# Refining an antibody against a Xanthomonas DUF3757 domain-containing protein

Target sequence: MHSVRIAKSKSVEGDTYTTSPTSNGNPWIGVNPPEANDVEPRDLNFTSVSIVNDQHLIACDYAGPGLSGLRMSLKLKKTAQPVGASWVQDPNLSNVLTCTDKDRKRCAFKL

Starting antibody Fv, numbered sequentially along each chain: VH: EVQLQQSGAEIVRSGASVKLSCAASGFTEPPPFMHWVKQRPEQGLEWIGWIFPLQGITAYAPKFQGKATMTADTSSNTAYLQLSRLTSEDTAVYFCNGRRYEGDGKLLSYWGQGTTLTVSS VL: DVLMTQTPLSLPVSLGDQASISCRSSQSLVDSDGDTLLEWYLQKPGQSPKLLIYKLSNRASGVPDRFSGSGSGTDFTLKISRVEAEDLGVYYCFQVRKSPFTFGGGTKLEIK

Modelled complex:
């Protein structure tokens, strides 16, 4: 999050956060609805990443002071592969793998 | 070119459920916000809600909470509108509407062709 | 909910006439950036709605310059400077300032 340029735009649905396109051509995109607290992406800290393989999707979650936060999603052309031992199946969503760790290196993945 | 292709007309019994689809093609990623709009015969347009497919975040008009459920399948670029406990009041044409602001501030608004739903007793 | 009231319900015109369609909102549509979040749509018979105007006065791509939008925070007007046969249909105003988003009741433009 901190090393990537993120454009913020306002829409009638809420604030949209967009990175430059990744190597697969798609940007990371996040949306906060109108009732969400304003966020500054560089002030947020990584909390988790989720792989939603049947949707070809990765989501990274970030948190800041209070209840502030942002989810950034990336659409994939094919399934992502989790790397490392910290990945588990989400306890509530059977099609989702989740990695929760303050050290983002323990939540690596391959595209 | 950008197209939103909706599923075909449906005739469904009162009390049942139906799931309508809206498949998007020909646009650059990411997909737009997908709105759903209802139009009853000889009546105006009524906003149901929107979904952002990449995150599944939704907003519903209060009138449609409990009636409508919006979902999306990002692998197939398809948005869905499910309507439950159908009554004659649900007989209508349902449109999907993709909305996206471009970098120059222009609003792009794409519409599907509409799906006619008829609820029989 | 924000109530959107359109007048007239029906507007018969001759080709080449100027047409004006009014829309009023029960609440201001001006956001914190000073934008007025009012859109105009045309639905031709048997077709989906088509965006004409967004943020009060901006024409959507491909919309002829004979269409113009203006207004205040609660009182809005769509003008067509010289009506053409292709302009036939029902015009809707639509507010996107406050959820639930709401349409006006529509104005049918009829060519004599």
């Amino acid at each position: 999050m901190h090393s990537v340029r993120i454009a913020k735009s306002k829409s009638v649905e809420g604030d949209t956060y967009t990175t430059s396109p990744t190597s697969n051509g798609n940007p990371w995109i996040g949306v906060n609805p109108p009732e969400a607290n304003d966020v500054e992406p560089r002030d947020l800290n990584f909390t988790s990443v989720s792989i939603v393989n049947d949707q070809h999707l990765i989501a990274c979650d970030y948190a800041g002071p209070g209840l502030s936060g942002l989810r950034m999603s990336l659409k994939l052309k094919k399934t992502a592969q989790p790397v490392g031992a910290s990945w588990v199946q989400d306890p509530n969503l059977s099609n989702v793998l989740t990695c929760t760790d303050k050290d983002r290196k323990r939540c690596a993945f391959k595209l | 070119e950008v197209q939103l292709q909706q599923s075909g007309a449906e005739i469904v019994r009162s009390g049942a459920s139906v799931k309508l689809s809206c498949a998007a093609s020909g646009f650059t990623e990411p997909p737009p916000f997908m709105h759903w709009v209802k139009q009853r015969p000889e009546q105006g347009l009524e906003w149901i809600g929107w979904i952002f497919p990449l995150q599944g975040i939704t907003a519903y008009a209060p009138k449609f909470q409990g009636k409508a459920t919006m979902t999306a399948d990002t692998s197939s670029n398809t948005a869905y509108l499910q309507l439950s406990r159908l009554t004659s009041e649900d007989t209508a044409v349902y449109f999907c509407n993709g909305r996206r602001y471009e970098g120059d501030g222009k609003l792009l608004s794409y519409w599907g062709q509409g799906t006619t739903l008829t609820v029989s007793s | 909910d924000v109530l959107m009231t359109q007048t007239p319900l029906s507007l018969p015109v001759s080709l080449g006439d100027q047409a004006s369609i009014s829309c009023r909102s029960s609440q201001s549509l001006v956001d914190s950036d000073g934008d007025t979040l009012l859109e105009w749509y045309l639905q031709k018979p048997g077709q989906s709605p088509k965006l004409l105007i967004y943020k009060l006065s901006n024409r959507a791509s491909g919309v002829p310059d004979r269409f113009s939008g203006s207004g205040s925070g609660t009182d809005f007007t769509l003008k067509i400077s010289r009506v053409e046969a292709e302009d036939l249909g029902v015009y809707y105003c639509f507010q996107v300032r406050k959820s639930p988003f709401t349409f006006g009741g529509g104005t049918k433009l009829e060519i004599k």

Every structure here is a computed model, and every binding outcome is a prediction rather than a measurement.

## Trial 1

Do heavy-chain E to F at position 29 and Q to E at position 55 damage binding?

They don't; predicted binding is stable. Heavy-chain F29 trades a salt bridge with target K75 for broader packing. Heavy-chain E55 hydrogen-bonds to target S73 instead of the backbone of V31 and R71. Gains may offset losses, and the starting design remains the template, the design to beat.

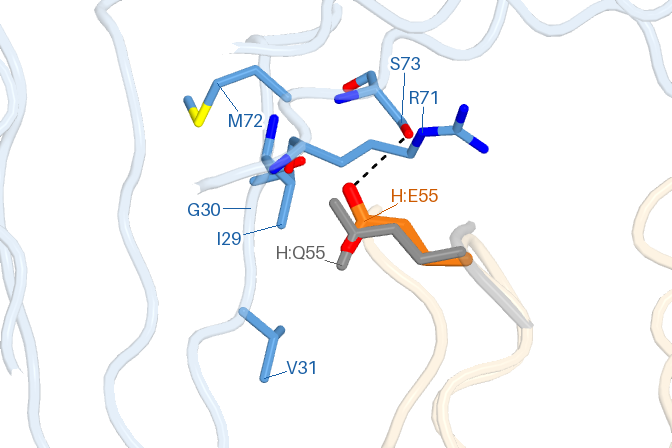
Heavy-chain Q to E at position 55, old side chain gray and new orange, with target V31, R71 and S73 in blue. Only one of the repeated predictions is pictured each time, with dashes for its possible hydrogen bonds; the text counts only contacts that most of the models share.

## Trial 2

Is it true that heavy-chain Y to F at position 101 with light-chain S to N at position 32 impairs recognition?

Not true; modelled recognition stays steady, and the template is kept. Heavy-chain F101 still rests against target S11 and adds V12, suggesting the hydroxyl is dispensable here. Light-chain position 32 loses only a glancing contact with target K10.

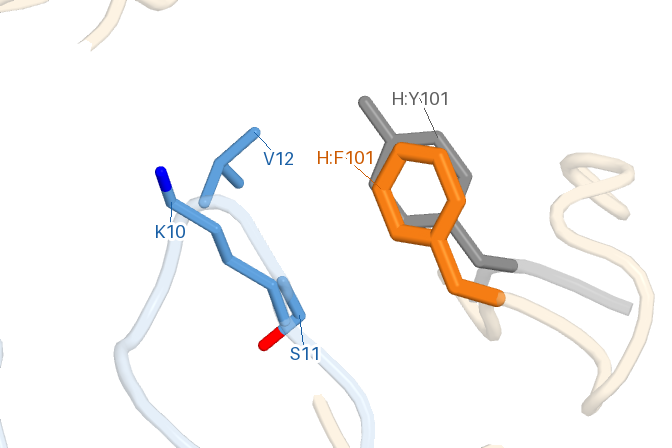
Heavy-chain Y to F at position 101, near target S11 and V12.

## Trial 3

With heavy-chain F to R at position 33, plus light-chain D to Y at position 33 and F to I at position 101, does the binder become less sticky?

No, it is predicted to be about equally sticky, so the template stands. The pose shifts, and heavy-chain R33 keeps target E13 and V31 while adding hydrogen bonds. Light-chain Y33 replaces a salt bridge to target K10 with packing along K8 to K10, and light-chain I101 still meets target V12.

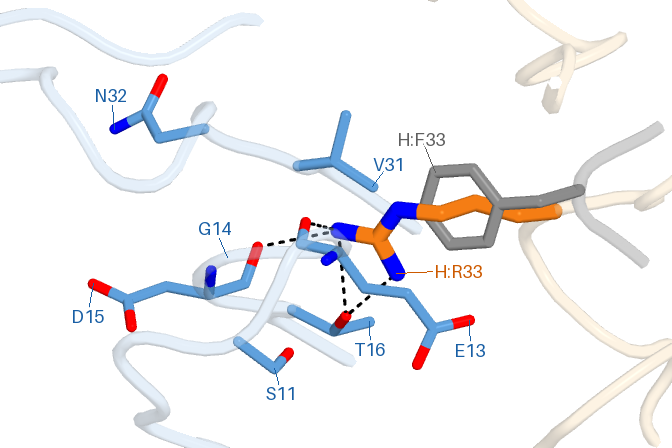
Heavy-chain F to R at position 33, near target E13, D15, T16 and V31.

## Trial 4

How do heavy-chain Y to F at position 101 and light-chain D to H at position 31 change affinity?

They sharply lower predicted affinity, leaving no reliable pose. Since trial 2 tolerates the same heavy-chain change, the likelier cause is losing the salt bridge between light-chain D31 and target K10.

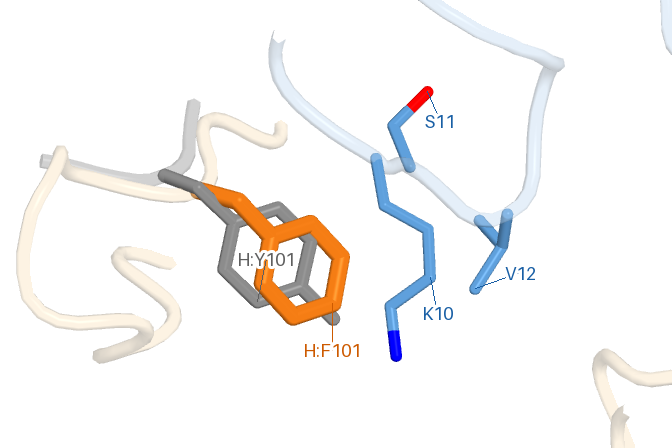
Heavy-chain Y to F at position 101, beside target K10, S11 and V12.

## Trial 5

Are heavy-chain E to Y at position 29 and L to F at position 54 a help, a hindrance, or neither?

Neither, by prediction, and the template stays. Heavy-chain F54 keeps target I29 and K75 and reaches hydrophobic L57. Heavy-chain Y29 lies against target P27 but forfeits the K75 salt bridge, so the effects may cancel.

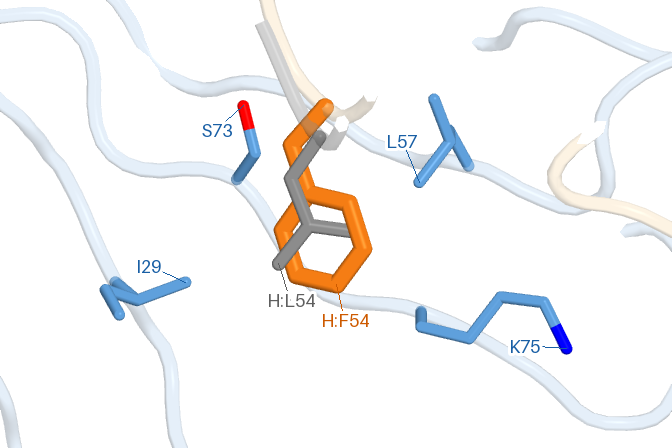
Heavy-chain L to F at position 54, near target I29, L57 and K75.

## Trial 6

Would you expect heavy-chain F to Y at position 33 and Y to H at position 101 to loosen the binder's hold?

Yes, the modelled hold loosens greatly, and no convincing complex emerges. In the template, heavy-chain F33 sits against target E13 and V31, and heavy-chain Y101 against target S11. More polar rings may suit these spots poorly, though position 33 accepts arginine in trial 3.

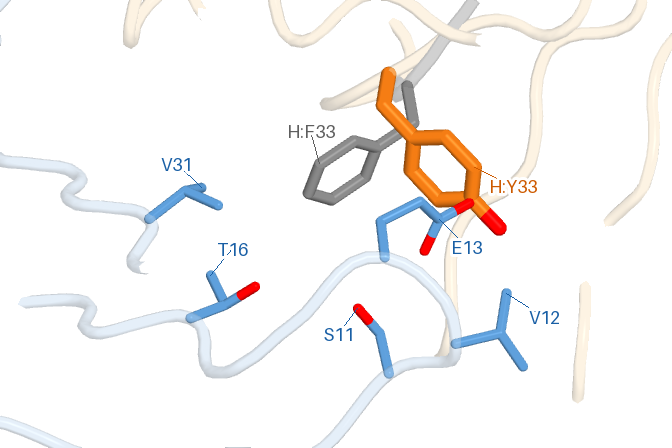
Heavy-chain F to Y at position 33, overlaid on the template's pose near target E13 and V31.

## Trial 7

Does heavy-chain Q to E at position 55 with light-chain R to L at position 97 damage binding?

It doesn't; predicted binding improves, and both changes enter the template. Heavy-chain E55 exchanges hydrogen bonds to the target backbone for one to S73, and its negative charge plausibly suits neighboring target R71. Light-chain position 97 has no lasting contact before or after. Because E55 brings no net gain in trial 1, it cannot take sole credit.

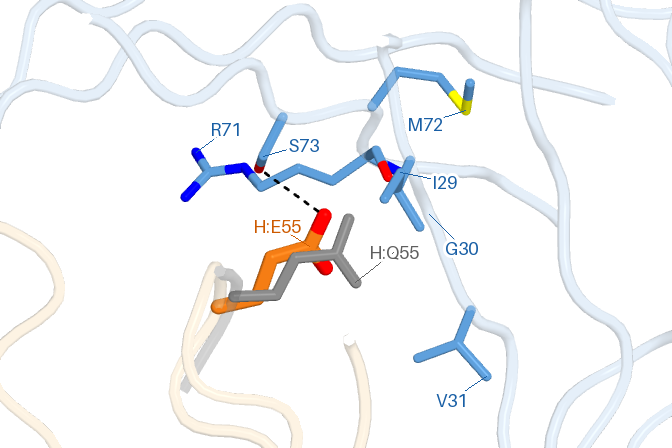
Heavy-chain Q to E at position 55, near target R71 and S73.

## Trial 8

Heavy-chain L to S at position 54 with light-chain D to P at position 33 would impair recognition. True?

True; predicted recognition is severely impaired, with no dependable pose. Serine probably cannot reproduce heavy-chain L54's packing against target I29 and S73. Light-chain D33's salt bridge to target K10 looks replaceable in trial 3, but proline could also distort the loop.

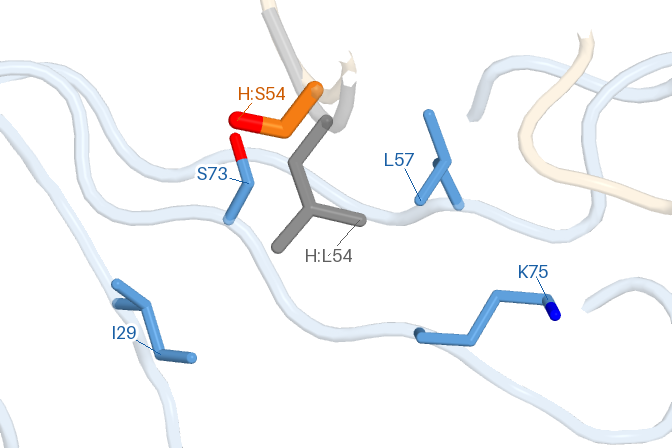
Heavy-chain L to S at position 54, overlaid on the template's pose near target I29 and S73.

## Trial 9

With heavy-chain P to L at position 53 and light-chain L to Y at position 37, does the binder become less sticky?

No, it is predicted to be stickier, and this becomes the template. Light-chain Y37 reaches target V12, which the smaller leucine does not, although light-chain D33 loses its salt bridge. Heavy-chain position 53 stays off the target, but removing proline may let nearby loops settle: heavy-chain P32, F33 and Y101 gain packing with target I29, T16 and E13, respectively.

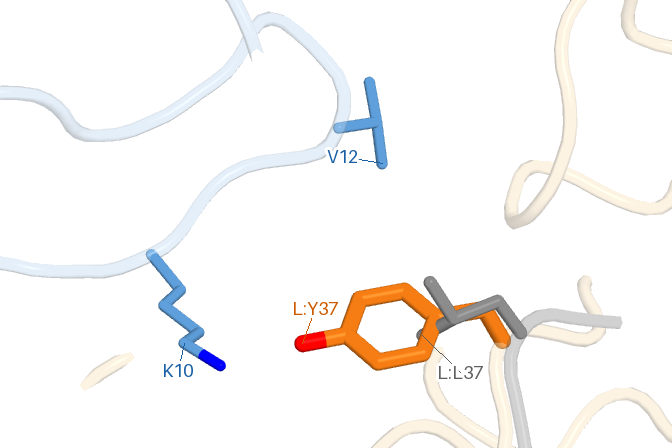
Light-chain L to Y at position 37, near target K10 and V12.

## Trial 10

How do heavy-chain T to V at position 28, F to I at position 33 and Y to F at position 101 change affinity?

Expected affinity falls steeply, and the binder cannot be placed reliably. Heavy-chain T28 only grazes the target, whereas heavy-chain F33 covers target E13, T16 and V31. Heavy-chain Y101 now hydrogen-bonds to target E13, so losing its hydroxyl may matter alongside losing the ring at 33.

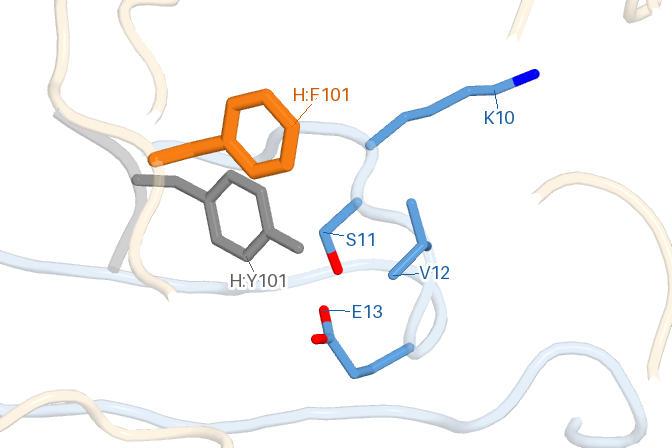
Heavy-chain Y to F at position 101, overlaid on the template's pose near target S11 and E13.

## Trial 11

What is your verdict on heavy-chain P to L at position 30, L to F at position 54 and Y to R at position 101: help, hindrance, or neither?

A major predicted hindrance, with no trustworthy pose. Heavy-chain P30 merely brushes target N26, and heavy-chain F54 is tolerated in trial 5. Suspicion therefore falls on replacing the tyrosine that engages target S11 and E13.

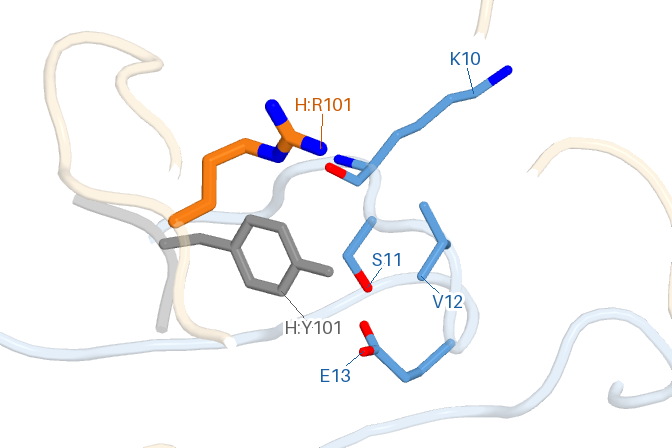
Heavy-chain Y to R at position 101, overlaid on the template's pose near target S11 and E13.

## Trial 12

Would you expect heavy-chain F to Y at position 33 and R to V at position 99 to loosen the hold?

Yes, the computed hold loosens drastically, leaving the pose uncertain. Valine cannot replace heavy-chain R99's salt bridge to target E13. Tyrosine at 33 also features in trial 6's setback, so either change could be responsible.

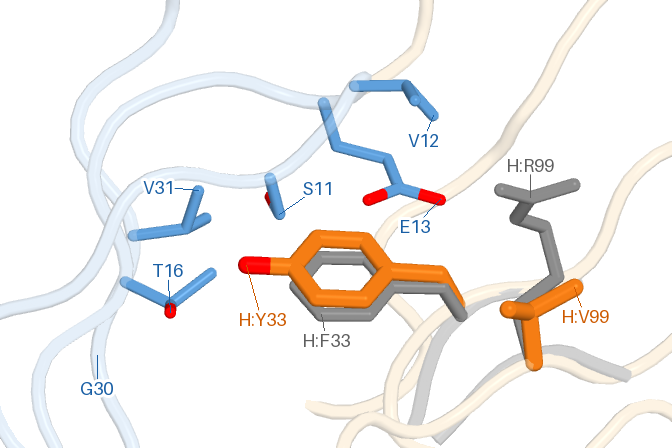
Heavy-chain F to Y at position 33 and R to V at position 99, overlaid on the template's pose near target E13 and V31.

## Trial 13

Do heavy-chain E to V at position 29, P to Y at position 32 and F to W at position 52 damage binding?

They do; predicted binding suffers badly, and no clear pose remains. In the template, heavy-chain E29 touches target P27, while heavy-chain P32 and F52 converge on target I29. Larger rings may overcrowd that patch.

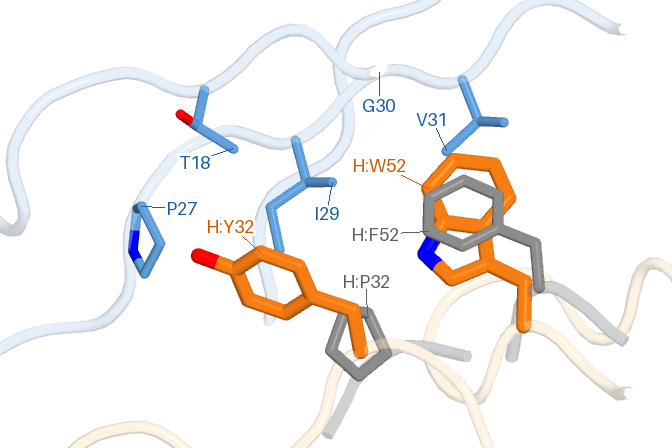
Heavy-chain F to W at position 52 and P to Y at position 32, near target I29, G30 and V31.

## Trial 14

Is it true that heavy-chain E to Q at position 55 with light-chain Y to L at position 37 impairs recognition?

True, modelled recognition is impaired. Heavy-chain Q55 still contacts target R71 and S73 but lacks the charge. Light-chain L37 loses target V12, and light-chain D33's restored salt bridge does not compensate. At least one of the reverted residues apparently contributes.

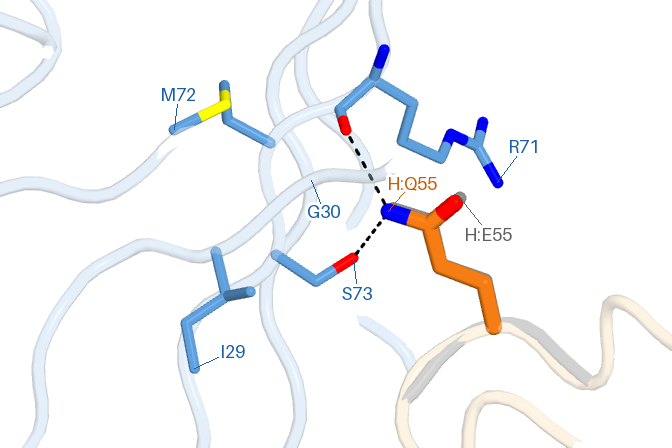
Heavy-chain E to Q at position 55, near target R71 and S73.

## Trial 15

With heavy-chain T to Q at position 28, P to A at position 32 and L to M at position 54, does the binder become less sticky?

Yes, it is predicted to be less sticky. Heavy-chain Q28 stays peripheral, and heavy-chain M54 adds contacts with target L74 and K75. Heavy-chain A32, however, scarcely reaches target I29, so losing proline's packing or rigidity may outweigh those gains.

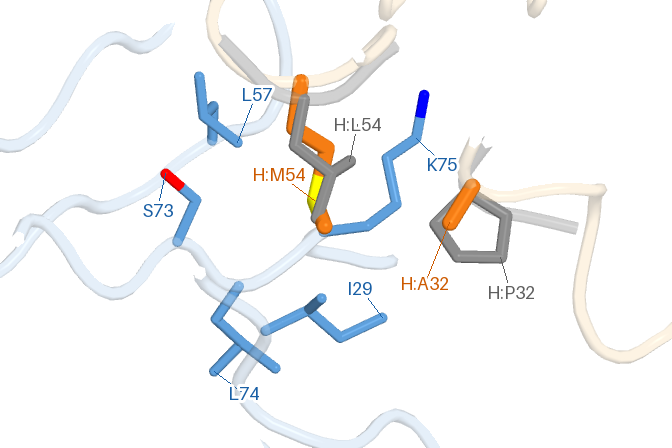
Heavy-chain L to M at position 54 and P to A at position 32, near target I29, L57 and K75.

## Trial 16

How do heavy-chain E to F at position 29, G to D at position 105 and K to E at position 106 change affinity?

They raise predicted affinity, and all three join the template. Heavy-chain F29 meets target P27 just as glutamate does, perhaps with a better-suited surface, and heavy-chain T28 gains target G25. Positions 105 and 106, in CDR-H3, make no persistent contact before or after, so the contacts leave the gain largely unexplained.

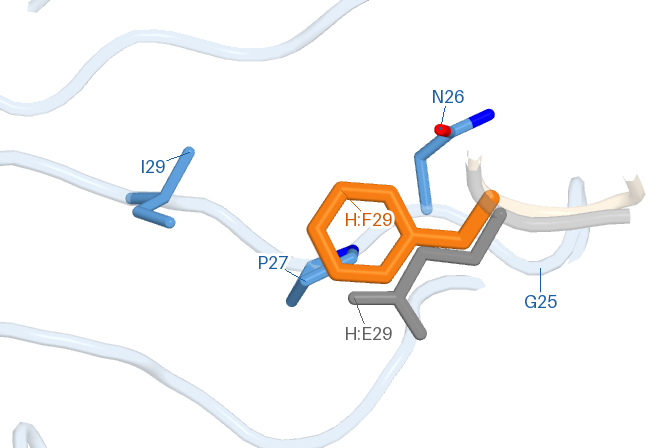
Heavy-chain E to F at position 29, near target G25 and P27.

## Trial 17

Are heavy-chain L to Q at position 54 and light-chain Y to S at position 37 a help, a hindrance, or neither?

A large hindrance to predicted binding. Heavy-chain Q54 hydrogen-bonds to target S73 but loses I29, apparently a poor trade for hydrophobic packing. Light-chain S37 gives up tyrosine's now faint contacts with target K10 and V12, and light-chain D31's salt bridge to K10 disappears too.

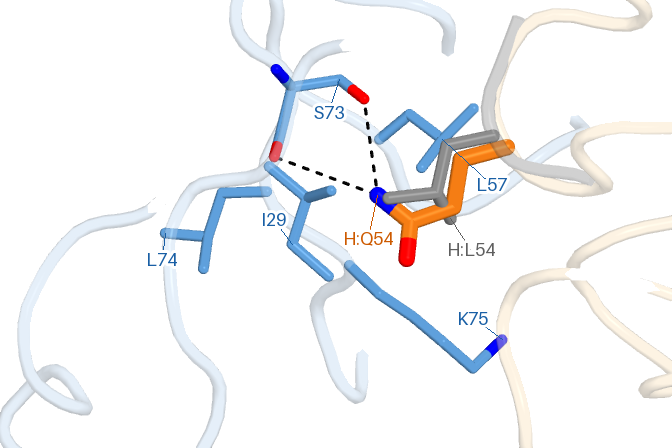
Heavy-chain L to Q at position 54, near target I29, L57 and S73.

## What the predictions favor

The best design is the template from trial 16, predicted to bind far better than the start. It carries heavy-chain F29, L53, E55, D105 and E106, with light-chain Y37 and L97.

Its sequence: VH: EVQLQQSGAEIVRSGASVKLSCAASGFTFPPPFMHWVKQRPEQGLEWIGWIFLLEGITAYAPKFQGKATMTADTSSNTAYLQLSRLTSEDTAVYFCNGRRYEGDDELLSYWGQGTTLTVSS VL: DVLMTQTPLSLPVSLGDQASISCRSSQSLVDSDGDTYLEWYLQKPGQSPKLLIYKLSNRASGVPDRFSGSGSGTDFTLKISRVEAEDLGVYYCFQVLKSPFTFGGGTKLEIK

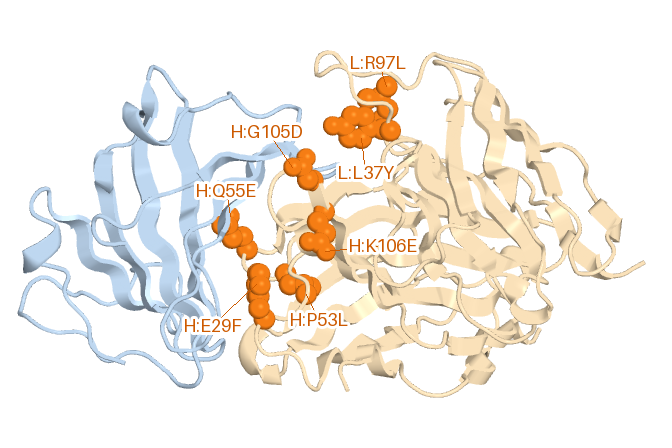
The whole complex, target pale blue and binder pale orange, with side chains that differ from the start as orange spheres.

Along target K10 to E13, the predictions favor complementary charges surrounded by packing. Light-chain D31 pairs with target K10, while light-chain V96 and F101 cover target V12. Heavy-chain R99 pairs with target E13, supported by heavy-chain F33, H35, W50 and Y101.

Over target I29, V31 and L57, they favor fitted hydrophobic side chains: heavy-chain P32, F52 and L54, with phenylalanine tolerated at 54 in the starting design. Nearby, the favored design puts acidic heavy-chain E55 beside target R71 and keeps hydrogen bonds from heavy-chain framework T74 and S75 to target Q55.

Because the changes come in groups, individual cautions are inferences. The predictions argue against removing the charge of light-chain D31 or heavy-chain R99. On the heavy chain, they also discourage polar residues at 54, tyrosine or isoleucine at 33, histidine or arginine at 101, replacing P32, and enlarging F52.